# Reshaping a nanobody against a TetR-like domain

The target was a TetR-like C-terminal domain-containing protein from Actinomycetes, and the sequence used may represent a single domain. The site considered here was a mostly helical surface that mixed nonpolar side chains with charged and polar ones.

Target sequence: MALPDTGDLESDLRAVLRGTVAALTEPATDRLQRAITAEIQTDLVVADELVYRLLRPQLDATAARITAGVQAGQAGESVNPQLAAELLFGPVFHRWLLRTGPLDDEFADGVLAMVLAGLRPR

Starting nanobody (VHH): QVQLVESGGGSVQPGESLRLSCQASGRTFGVFVMAWYRQAPGKQRELVARILGSSFIEYGDSAWGRFTISRDNTRNTVYLQMTSLNVEDTAVYYCNGLDLGYFFGGKADDYWGRGTQVTVSS

Predicted structure:
């Protein structure tokens, strides 16, 4: 699994995050994802499978894209790419799960802006 | 890609039982959610039963405590045990598999079998 690499880290991460929001707001996907989330709270075998098959590759691909951005001078070398990837998706999942507000492109862009500010070279 | 092949359909009298099987083949590594749907003539396709992993099971209204879904991951097979069949259960029964793309709300790929006819008539 690899994220798009257009040469512009911000554009690539924006596409990924907005795509995540679009998927989570699609009614059939939303319902299925909530059922999956409920299952992993009580079934450790299923939870471990999801981490290995889906979550780890998704986080690793995002971290790899951020690392490429560091190499291109678009992010600072002190950044922890794995943590940055988690910070990118975490707020979207939190808002979706707990229904704390509108889940839309404006929210995704705000999350990205905060994460990118933490990634910038000093 | 994933191929799903249903079997076990046929004609039965009211009150009898049938067991449907769906065998998954091809790249089944990602197929995590399996389901049975049915479609009667002139009606919309409806969920009969869904299984996530090994233990999370969801039944549609049509199952009414009469149908049991189960799964054998070592044989990549999902089953639908149907008992106390009545005329209203007459439909084409479809196996569905959902291959999860991303953990955080990514788009999943749907796979469908060709269906197996179940006919309940006196």
């Amino acid at each position: 699994m690899a994220l798009p690499d257009t040469g512009d880290l911000e554009s690539d991460l924006r596409a990924v995050l907005r795509g995540t929001v679009a998927a989570l707001t699609e009614p059939a996907t939303d319902r299925l994802q909530r059922a999956i989330t409920a299952e992993i709270q009580t079934d450790l075998v299923v939870a471990d499978e999801l981490v290995y098959r889906l979550l780890r590759p998704q986080l690793d691909a995002t971290a790899a894209r951020i690392t490429a951005g560091v190499q291109a001078g678009q992010a600072g070398e002190s950044v922890n790419p794995q943590l940055a990837a988690e910070l990118l998706f975490g707020p979207v999942f939190h808002r979706w799960l707990l229904r704390t507000g509108p889940l839309d492109d404006e929210f995704a862009d705000g999350v990205l802006a905060m994460v990118l500010a933490g990634l910038r070279p000093r | 890609q994933v191929q799903l092949v249903e079997s076990g359909g046929g004609s039965v009298q009211p009150g009898e039982s049938l067991r449907l099987s769906c065998q998954a083949s091809g790249r089944t590594f990602g197929v995590f959610v399996m389901a049975w749907y049915r479609q009667a003539p002139g009606k919309q396709r409806e969920l009969v039963a869904r299984i996530l992993g090994s233990s999370f099971i969801e039944y549609g209204d049509s199952a009414w405590g009469r149908f049991t879904i189960s799964r054998d991951n070592t044989r990549n097979t999902v089953y639908l045990q149907m008992t106390s069949l009545n005329v209203e259960d007459t439909a084409v029964y479809y196996c569905n598999g959902l291959d999860l793309g991303y953990f955080f709300g990514g788009k999943a790929d749907d796979y469908w079998g060709r269906g197996t006819q179940v006919t309940v008539s006196s």

All structures were predictions, and every judgment about binding came from computation on them, not from experiment. Residues are numbered sequentially along each chain, without an antibody numbering scheme. Each trial made replacements in the best nanobody so far, called the template, mainly altering its binding loops CDR1, CDR2 and CDR3.

## Trial 1: Phe32 to Tyr, Ser55 to Arg

The starting nanobody could not be placed reliably on the target, so neither Phe32 in CDR1 nor Ser55 in CDR2 had known partners. Replacing both left predicted binding about the same. The placement remained uncertain, and the template was kept.

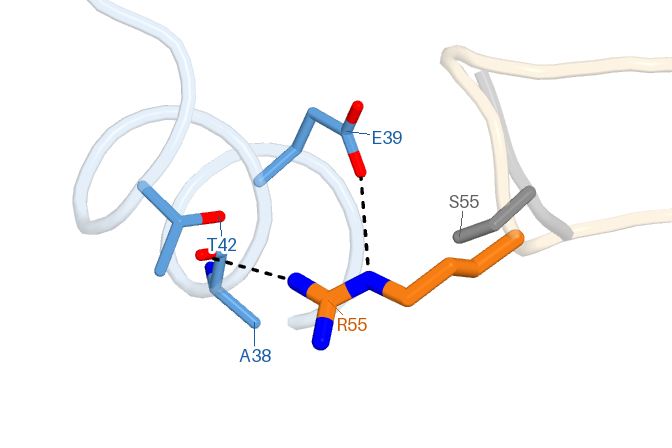
Ser55 to Arg near target Ala38, Glu39 and Thr42, with the old side chain gray, the new one orange and target residues blue. In every panel, a dashed line is a polar contact in that particular model; the text follows the consensus of the predictions, so the two can differ.

## Trial 2: Phe32 to Met

Phe32, still without defined partners, was exchanged for flexible methionine. This was predicted to strengthen binding, and the variant became the template. Met32 made no consistent target contact, so any benefit may have come indirectly, through the shape of CDR1.

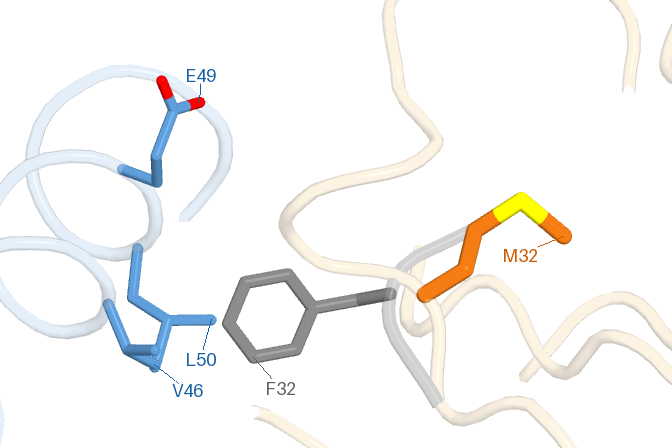
Phe32 to Met, with target Val46, Glu49 and Leu50.

## Trial 3: Tyr102 to Asn

In CDR3, Tyr102 lay against the target's Met1 and Gln58. Asparagine was predicted to weaken binding and was not kept. The complex lost its well-defined arrangement, perhaps because a small amide could not cover the same surface as a ring.

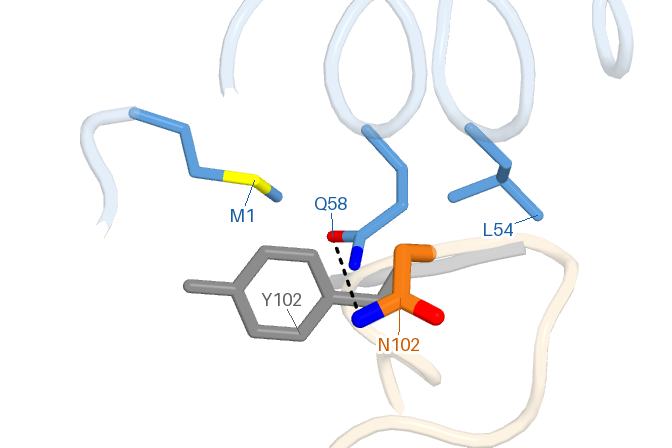
Tyr102 to Asn, with target Met1, Leu54 and Gln58.

## Trial 4: Leu100 to Ile, Phe104 to His

Leu100 touched the target's Leu32, Ile36 and Leu54. Phe104, also in CDR3, met target Leu55, Gln58, Phe89 and Phe93, and its backbone hydrogen-bonded to Gln58. Predicted binding weakened, so the template stood. No reliable placement emerged. Either altered branching at 100 or a more polar ring at 104 could have disturbed these largely nonpolar contacts.

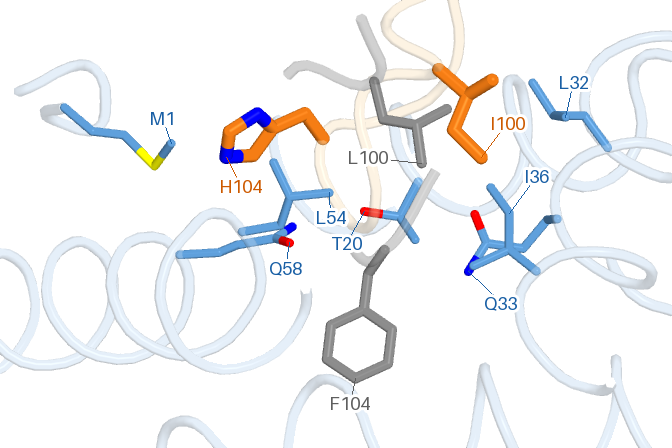
Leu100 to Ile and Phe104 to His, with target Leu32, Ile36, Leu54 and Gln58.

## Trial 5: Leu100 to Arg

Here Leu100 alone was replaced, amid the same three aliphatic target residues. Arginine was predicted to weaken binding and was discarded. The placement again became uncertain, plausibly because a charge is costly to bury among hydrocarbon side chains.

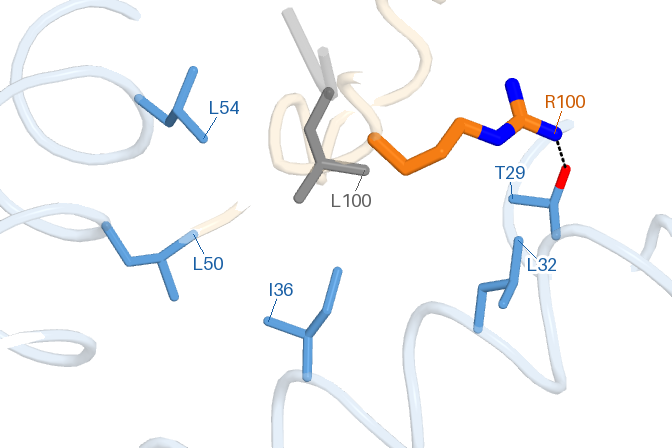
Leu100 to Arg, with target Leu32, Ile36 and Leu54.

## Trial 6: Gly30 to Met, Leu52 to Phe, Phe104 to Tyr

Gly30 in CDR1 had no regular partner, Leu52 in CDR2 touched the target's Ile36 and Val46, and Phe104 sat against target Leu55, Gln58, Phe89 and Phe93. Together the replacements were predicted to strengthen binding greatly, giving a new template.

Met30 reached the target's Val45, Val46 and Glu49, while Phe52 kept leucine's partners and added Glu39. Tyr104 traded target Phe93 for Leu59 and lacked the backbone bond to Gln58. Nanobody Arg27 also settled against target Arg53 despite their like charges, while two other contacts lapsed. Larger side chains probably covered the site better, although no one replacement could be credited.

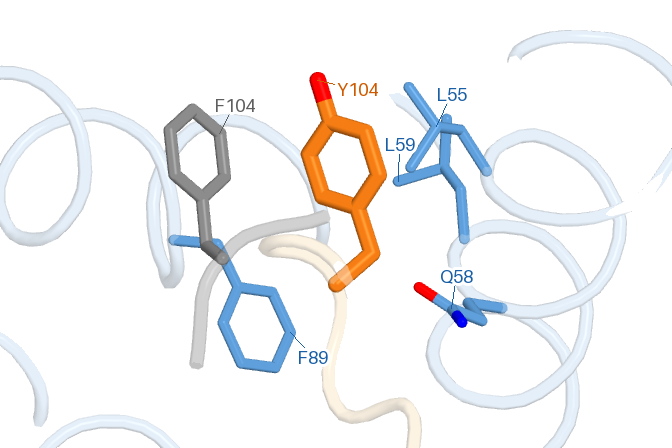
Phe104 to Tyr, with target Leu55, Gln58, Leu59 and Phe89.

## Trial 7: Asp110 to Glu

Asp110 in CDR3 had no lasting contact with the target. Lengthening it by one methylene was predicted to strengthen binding, and the replacement was carried forward. Glu110 had no partner either, leaving the gain unexplained.

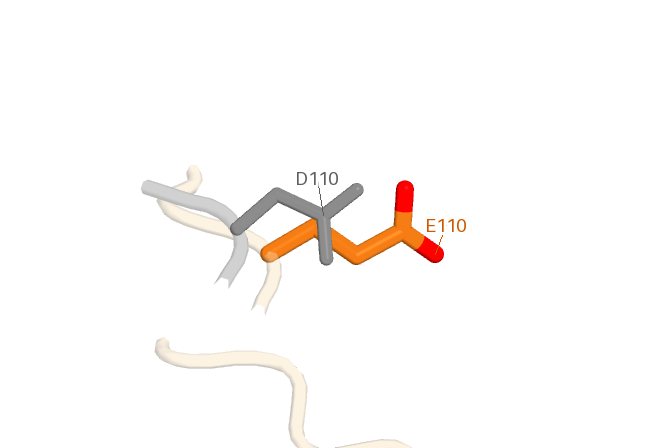
Asp110 to Glu, with no target residue close enough to draw.

## Trial 8: Gly105 to His

The backbone of Gly105 in CDR3 hydrogen-bonded to the target's Thr20. With histidine, predicted binding weakened sharply, and the template was retained. His105 rested on target Gln58 and the Thr20 bond disappeared, suggesting that the loop needed glycine's small size or backbone freedom.

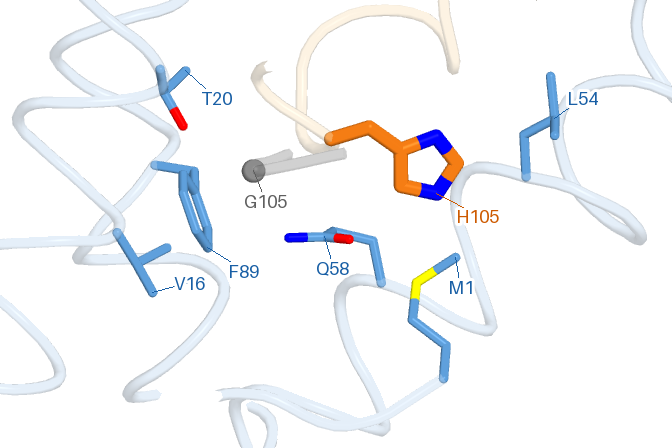
Gly105 to His, with target Val16, Thr20, Gln58 and Phe89.

## Trial 9: Tyr102 to Arg, Phe103 to Ile, Tyr104 to Ile

In this template, Tyr102 touched the target's Ala23, Thr29 and Gln33, Phe103 met Phe93, and Tyr104 lay against Leu55, Gln58, Leu59 and Phe89. Removing all three rings was predicted to weaken binding greatly, and the variant was dropped.

Arg102 moved to target Met1 and Gln58. Both isoleucines kept the old partners and even added backbone bonds to Gln58. The contacts offered little explanation, though the rings may have fitted more closely or braced CDR3.

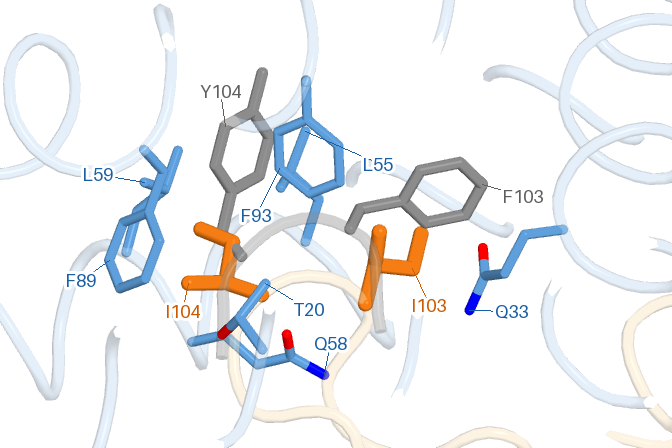
Phe103 to Ile and Tyr104 to Ile, with target Leu55, Gln58, Phe89 and Phe93.

## Trial 10: Phe56 to Tyr, Glu58 to Val, Tyr104 to Phe

In CDR2, Phe56 covered the target's Leu32 and Ala35, and Glu58 formed a salt bridge with target Arg31. Tyr104 had the same four partners as before. The combination brought a large predicted weakening and was set aside.

Tyr56 retained only target Ala35, Val58 had no steady partner, and Phe104 touched just Leu55 and Phe93. The lost salt bridge and reduced packing were both plausible causes.

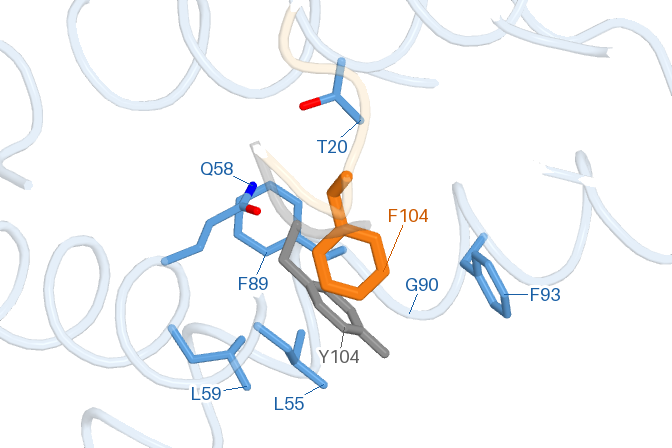
Tyr104 to Phe, with target Leu55, Leu59, Phe89 and Phe93.

## Trial 11: Val33 to Leu, Asp99 to Thr

Val33 in CDR1 touched the target's Ile36, while Asp99 in CDR3 only grazed Leu54. The pair was predicted to strengthen binding and entered the template.

Leu33 switched to target Leu32, Thr99 remained peripheral, and nanobody Ser54 gained a hydrogen bond to target Asp43. That bond, a better aliphatic fit or the removal of a charge near a nonpolar patch might each have helped.

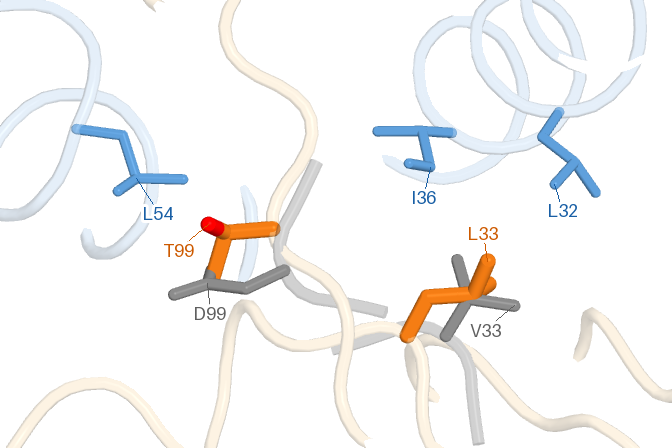
Val33 to Leu and Asp99 to Thr, with target Leu32, Ile36 and Leu54.

## Trial 12: Val31 to Met

Val31 in CDR1 nestled against the target's Glu49, Leu50 and Leu54. Methionine was predicted to weaken binding substantially and was not adopted. It touched the same residues, so the contacts did not account for the loss. A longer, unbranched chain may have fitted less comfortably.

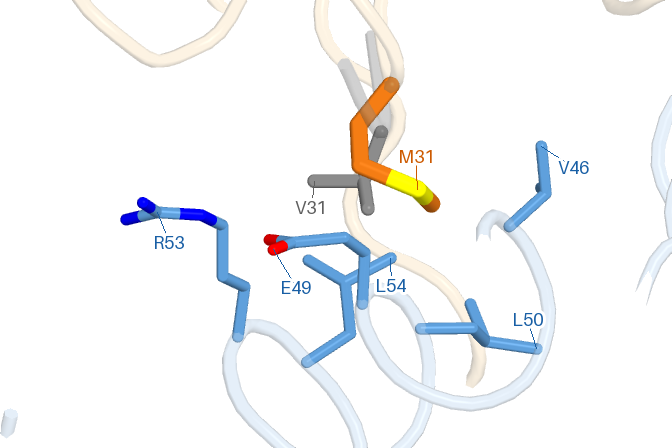
Val31 to Met, with target Glu49, Leu50 and Leu54.

## Trial 13: Val31 to Ile

The same valine, with the same three partners, was enlarged by one carbon. Predicted binding was essentially unchanged, and valine stayed. Ile31 kept target Glu49 and Leu50 but not Leu54. Alongside the methionine result, this suggested a preference for the compact beta-branched shape that valine and isoleucine share.

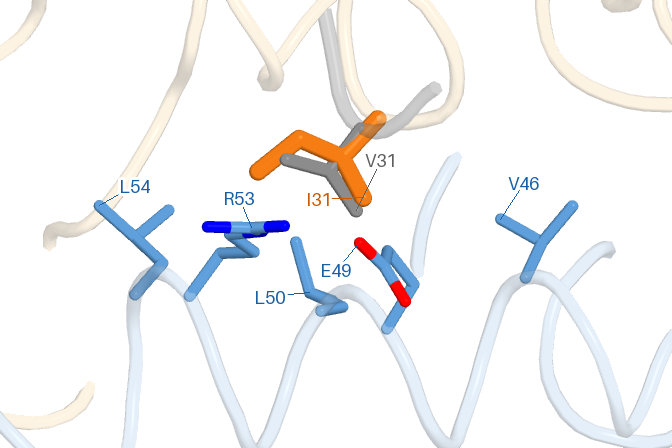
Val31 to Ile, with target Glu49, Leu50 and Leu54.

## Trial 14: Ser55 to Phe, Gly106 to Leu, Lys107 to Arg

Ser55 hydrogen-bonded to the target's Glu39 through both side chain and backbone. In CDR3, Gly106 brushed target Met1 and Gln58, and Lys107 brushed Met1. The three replacements were predicted to weaken binding markedly, leaving the template in place.

Phe55 lay on target Ala38 and Glu39 without either bond, Leu106 leaned on Met1, and Arg107 stayed marginal. Depriving a carboxylate of its hydrogen-bond partner was one likely cost.

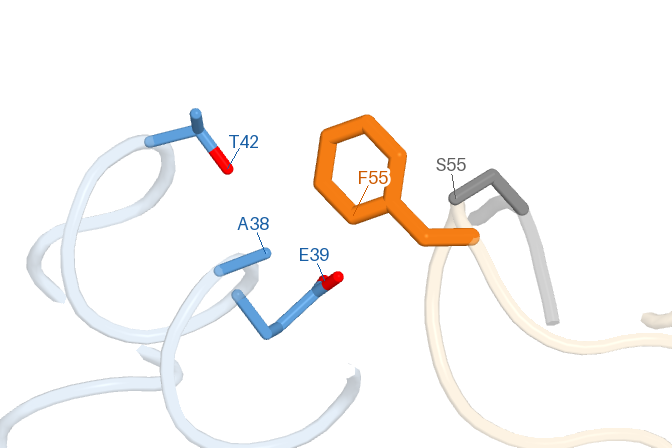
Ser55 to Phe, with target Ala38, Glu39 and Thr42.

## Trial 15: Thr99 to Trp, Phe103 to Ser, Gly106 to Tyr

Thr99 and Gly106 made only glancing contacts, whereas Phe103 pressed against the target's Gln33 and Phe93. Predicted binding became much weaker, and none of the replacements was kept.

The nanobody shifted on the target. Trp99 grazed target Leu32 and Ser103 lost both partners, although Tyr106 gained packing and hydrogen bonds at Leu54 and Gln58. Those gains apparently could not offset the missing ring or the displacement.

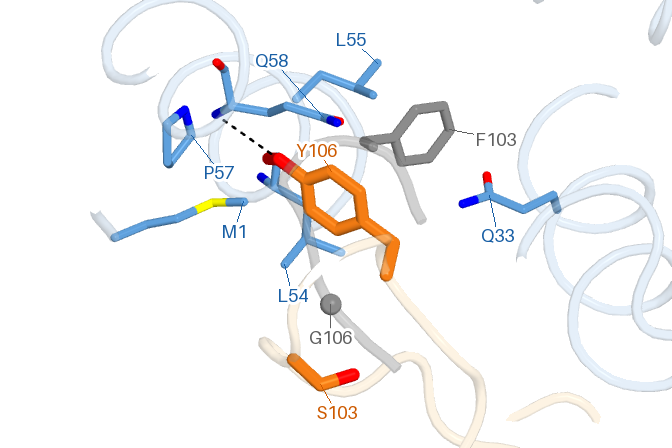
Phe103 to Ser and Gly106 to Tyr, with target Gln33, Leu54 and Gln58.

## Trial 16: Phe103 to Asp, Asp109 to Met

Phe103, beside target Gln33 and Phe93, was replaced along with Asp109, a CDR3 residue with no steady partner. A large weakening was predicted, and the template stood. Neither new residue engaged the target, and the nanobody shifted again. This echo of the previous trial pointed to Phe103 as an anchor, though it was never replaced alone.

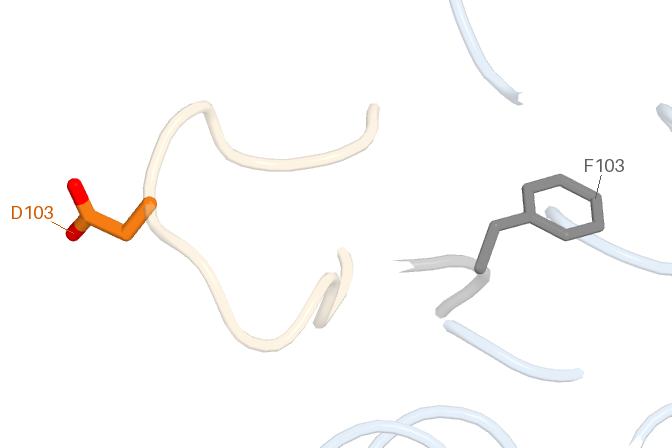
Phe103 to Asp, with no target residue close enough to draw.

## Trial 17: Met30 to Lys, Tyr102 to Ser

Met30 covered the target's Val45, Val46 and Glu49, while Tyr102 now only skimmed Gln33. This pair was predicted to weaken binding greatly and was discarded. Lys30 made no stable contact, even with target Glu49, and Ser102 made only faint ones. The target's valines probably suited methionine better than a charged chain, but the lost ring may also have mattered.

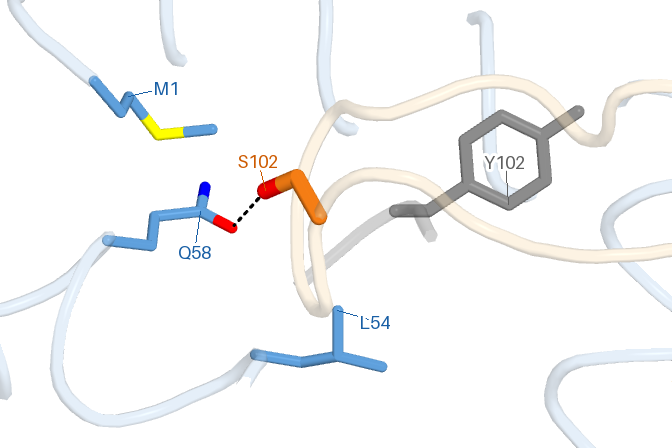
Tyr102 to Ser, with target Met1, Leu54 and Gln58.

## Trial 18: Leu100 to Gln, Gly105 to Asn

Leu100 sat against the target's Leu32, Gln33 and Ile36, and Gly105 lay lightly against Val16, Thr20 and Phe89. With two amides in their place, predicted binding weakened steeply, and the template was retained. Gln100 kept only target Leu32, and Asn105 merely brushed Gln58. Both fitted earlier hints that position 100 preferred leucine and position 105 tolerated little bulk.

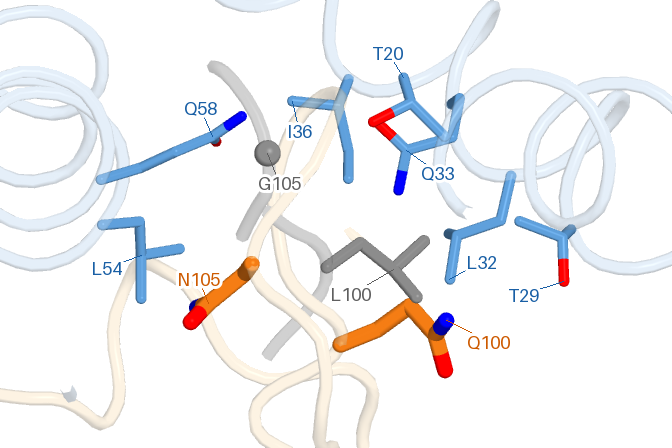
Leu100 to Gln and Gly105 to Asn, with target Thr20, Leu32, Ile36 and Gln58.

## The resulting nanobody

The best design was the template from trial 11, carrying Met30, Met32, Leu33, Phe52, Thr99, Tyr104 and Glu110. Its interface was modelled with confidence, and its predicted binding was far stronger than that of the start.

Final sequence: QVQLVESGGGSVQPGESLRLSCQASGRTFMVMLMAWYRQAPGKQRELVARIFGSSFIEYGDSAWGRFTISRDNTRNTVYLQMTSLNVEDTAVYYCNGLTLGYFYGGKADEYWGRGTQVTVSS

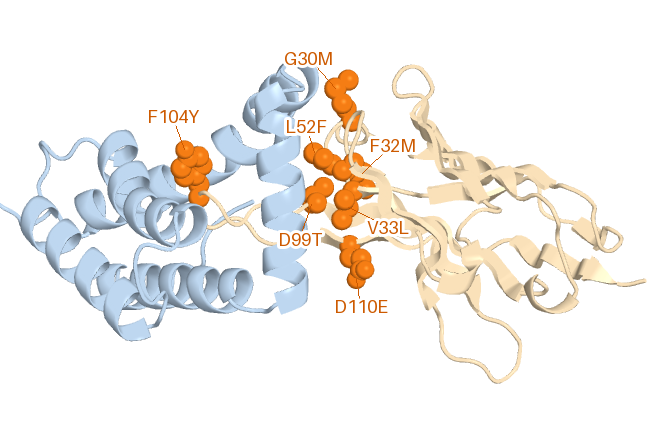
The final complex, with the target pale blue, the nanobody pale orange and side chains that differ from the start as orange spheres.

## What the target wants from a binder

The predictions favored broad nonpolar coverage from all three loops. In CDR1, that meant methionine at 30 over the target's Val45 and Val46, and valine or isoleucine at 31 beside Leu50. Nanobody Leu33, Phe52, Phe56 and Leu100 covered the target's Leu32 and Ile36 patch. In CDR3, the favored rings were Phe103 against target Phe93 and Tyr104 among Leu55, Leu59 and Phe89, with tyrosine also preferred at 102.

Polar contacts complemented this packing: nanobody Ser54 and Ser55 bonded to target Glu39, Ser54 also to Asp43, Glu58 paired with Arg31, and the Tyr104 backbone bonded to Thr62. The predictions argued against polar or charged side chains at 30, 100 and 103, methionine at 31, replacing Gly105, and giving up the CDR2 polar contacts. Many of these preferences came from combined replacements, so they were less certain than those tested singly.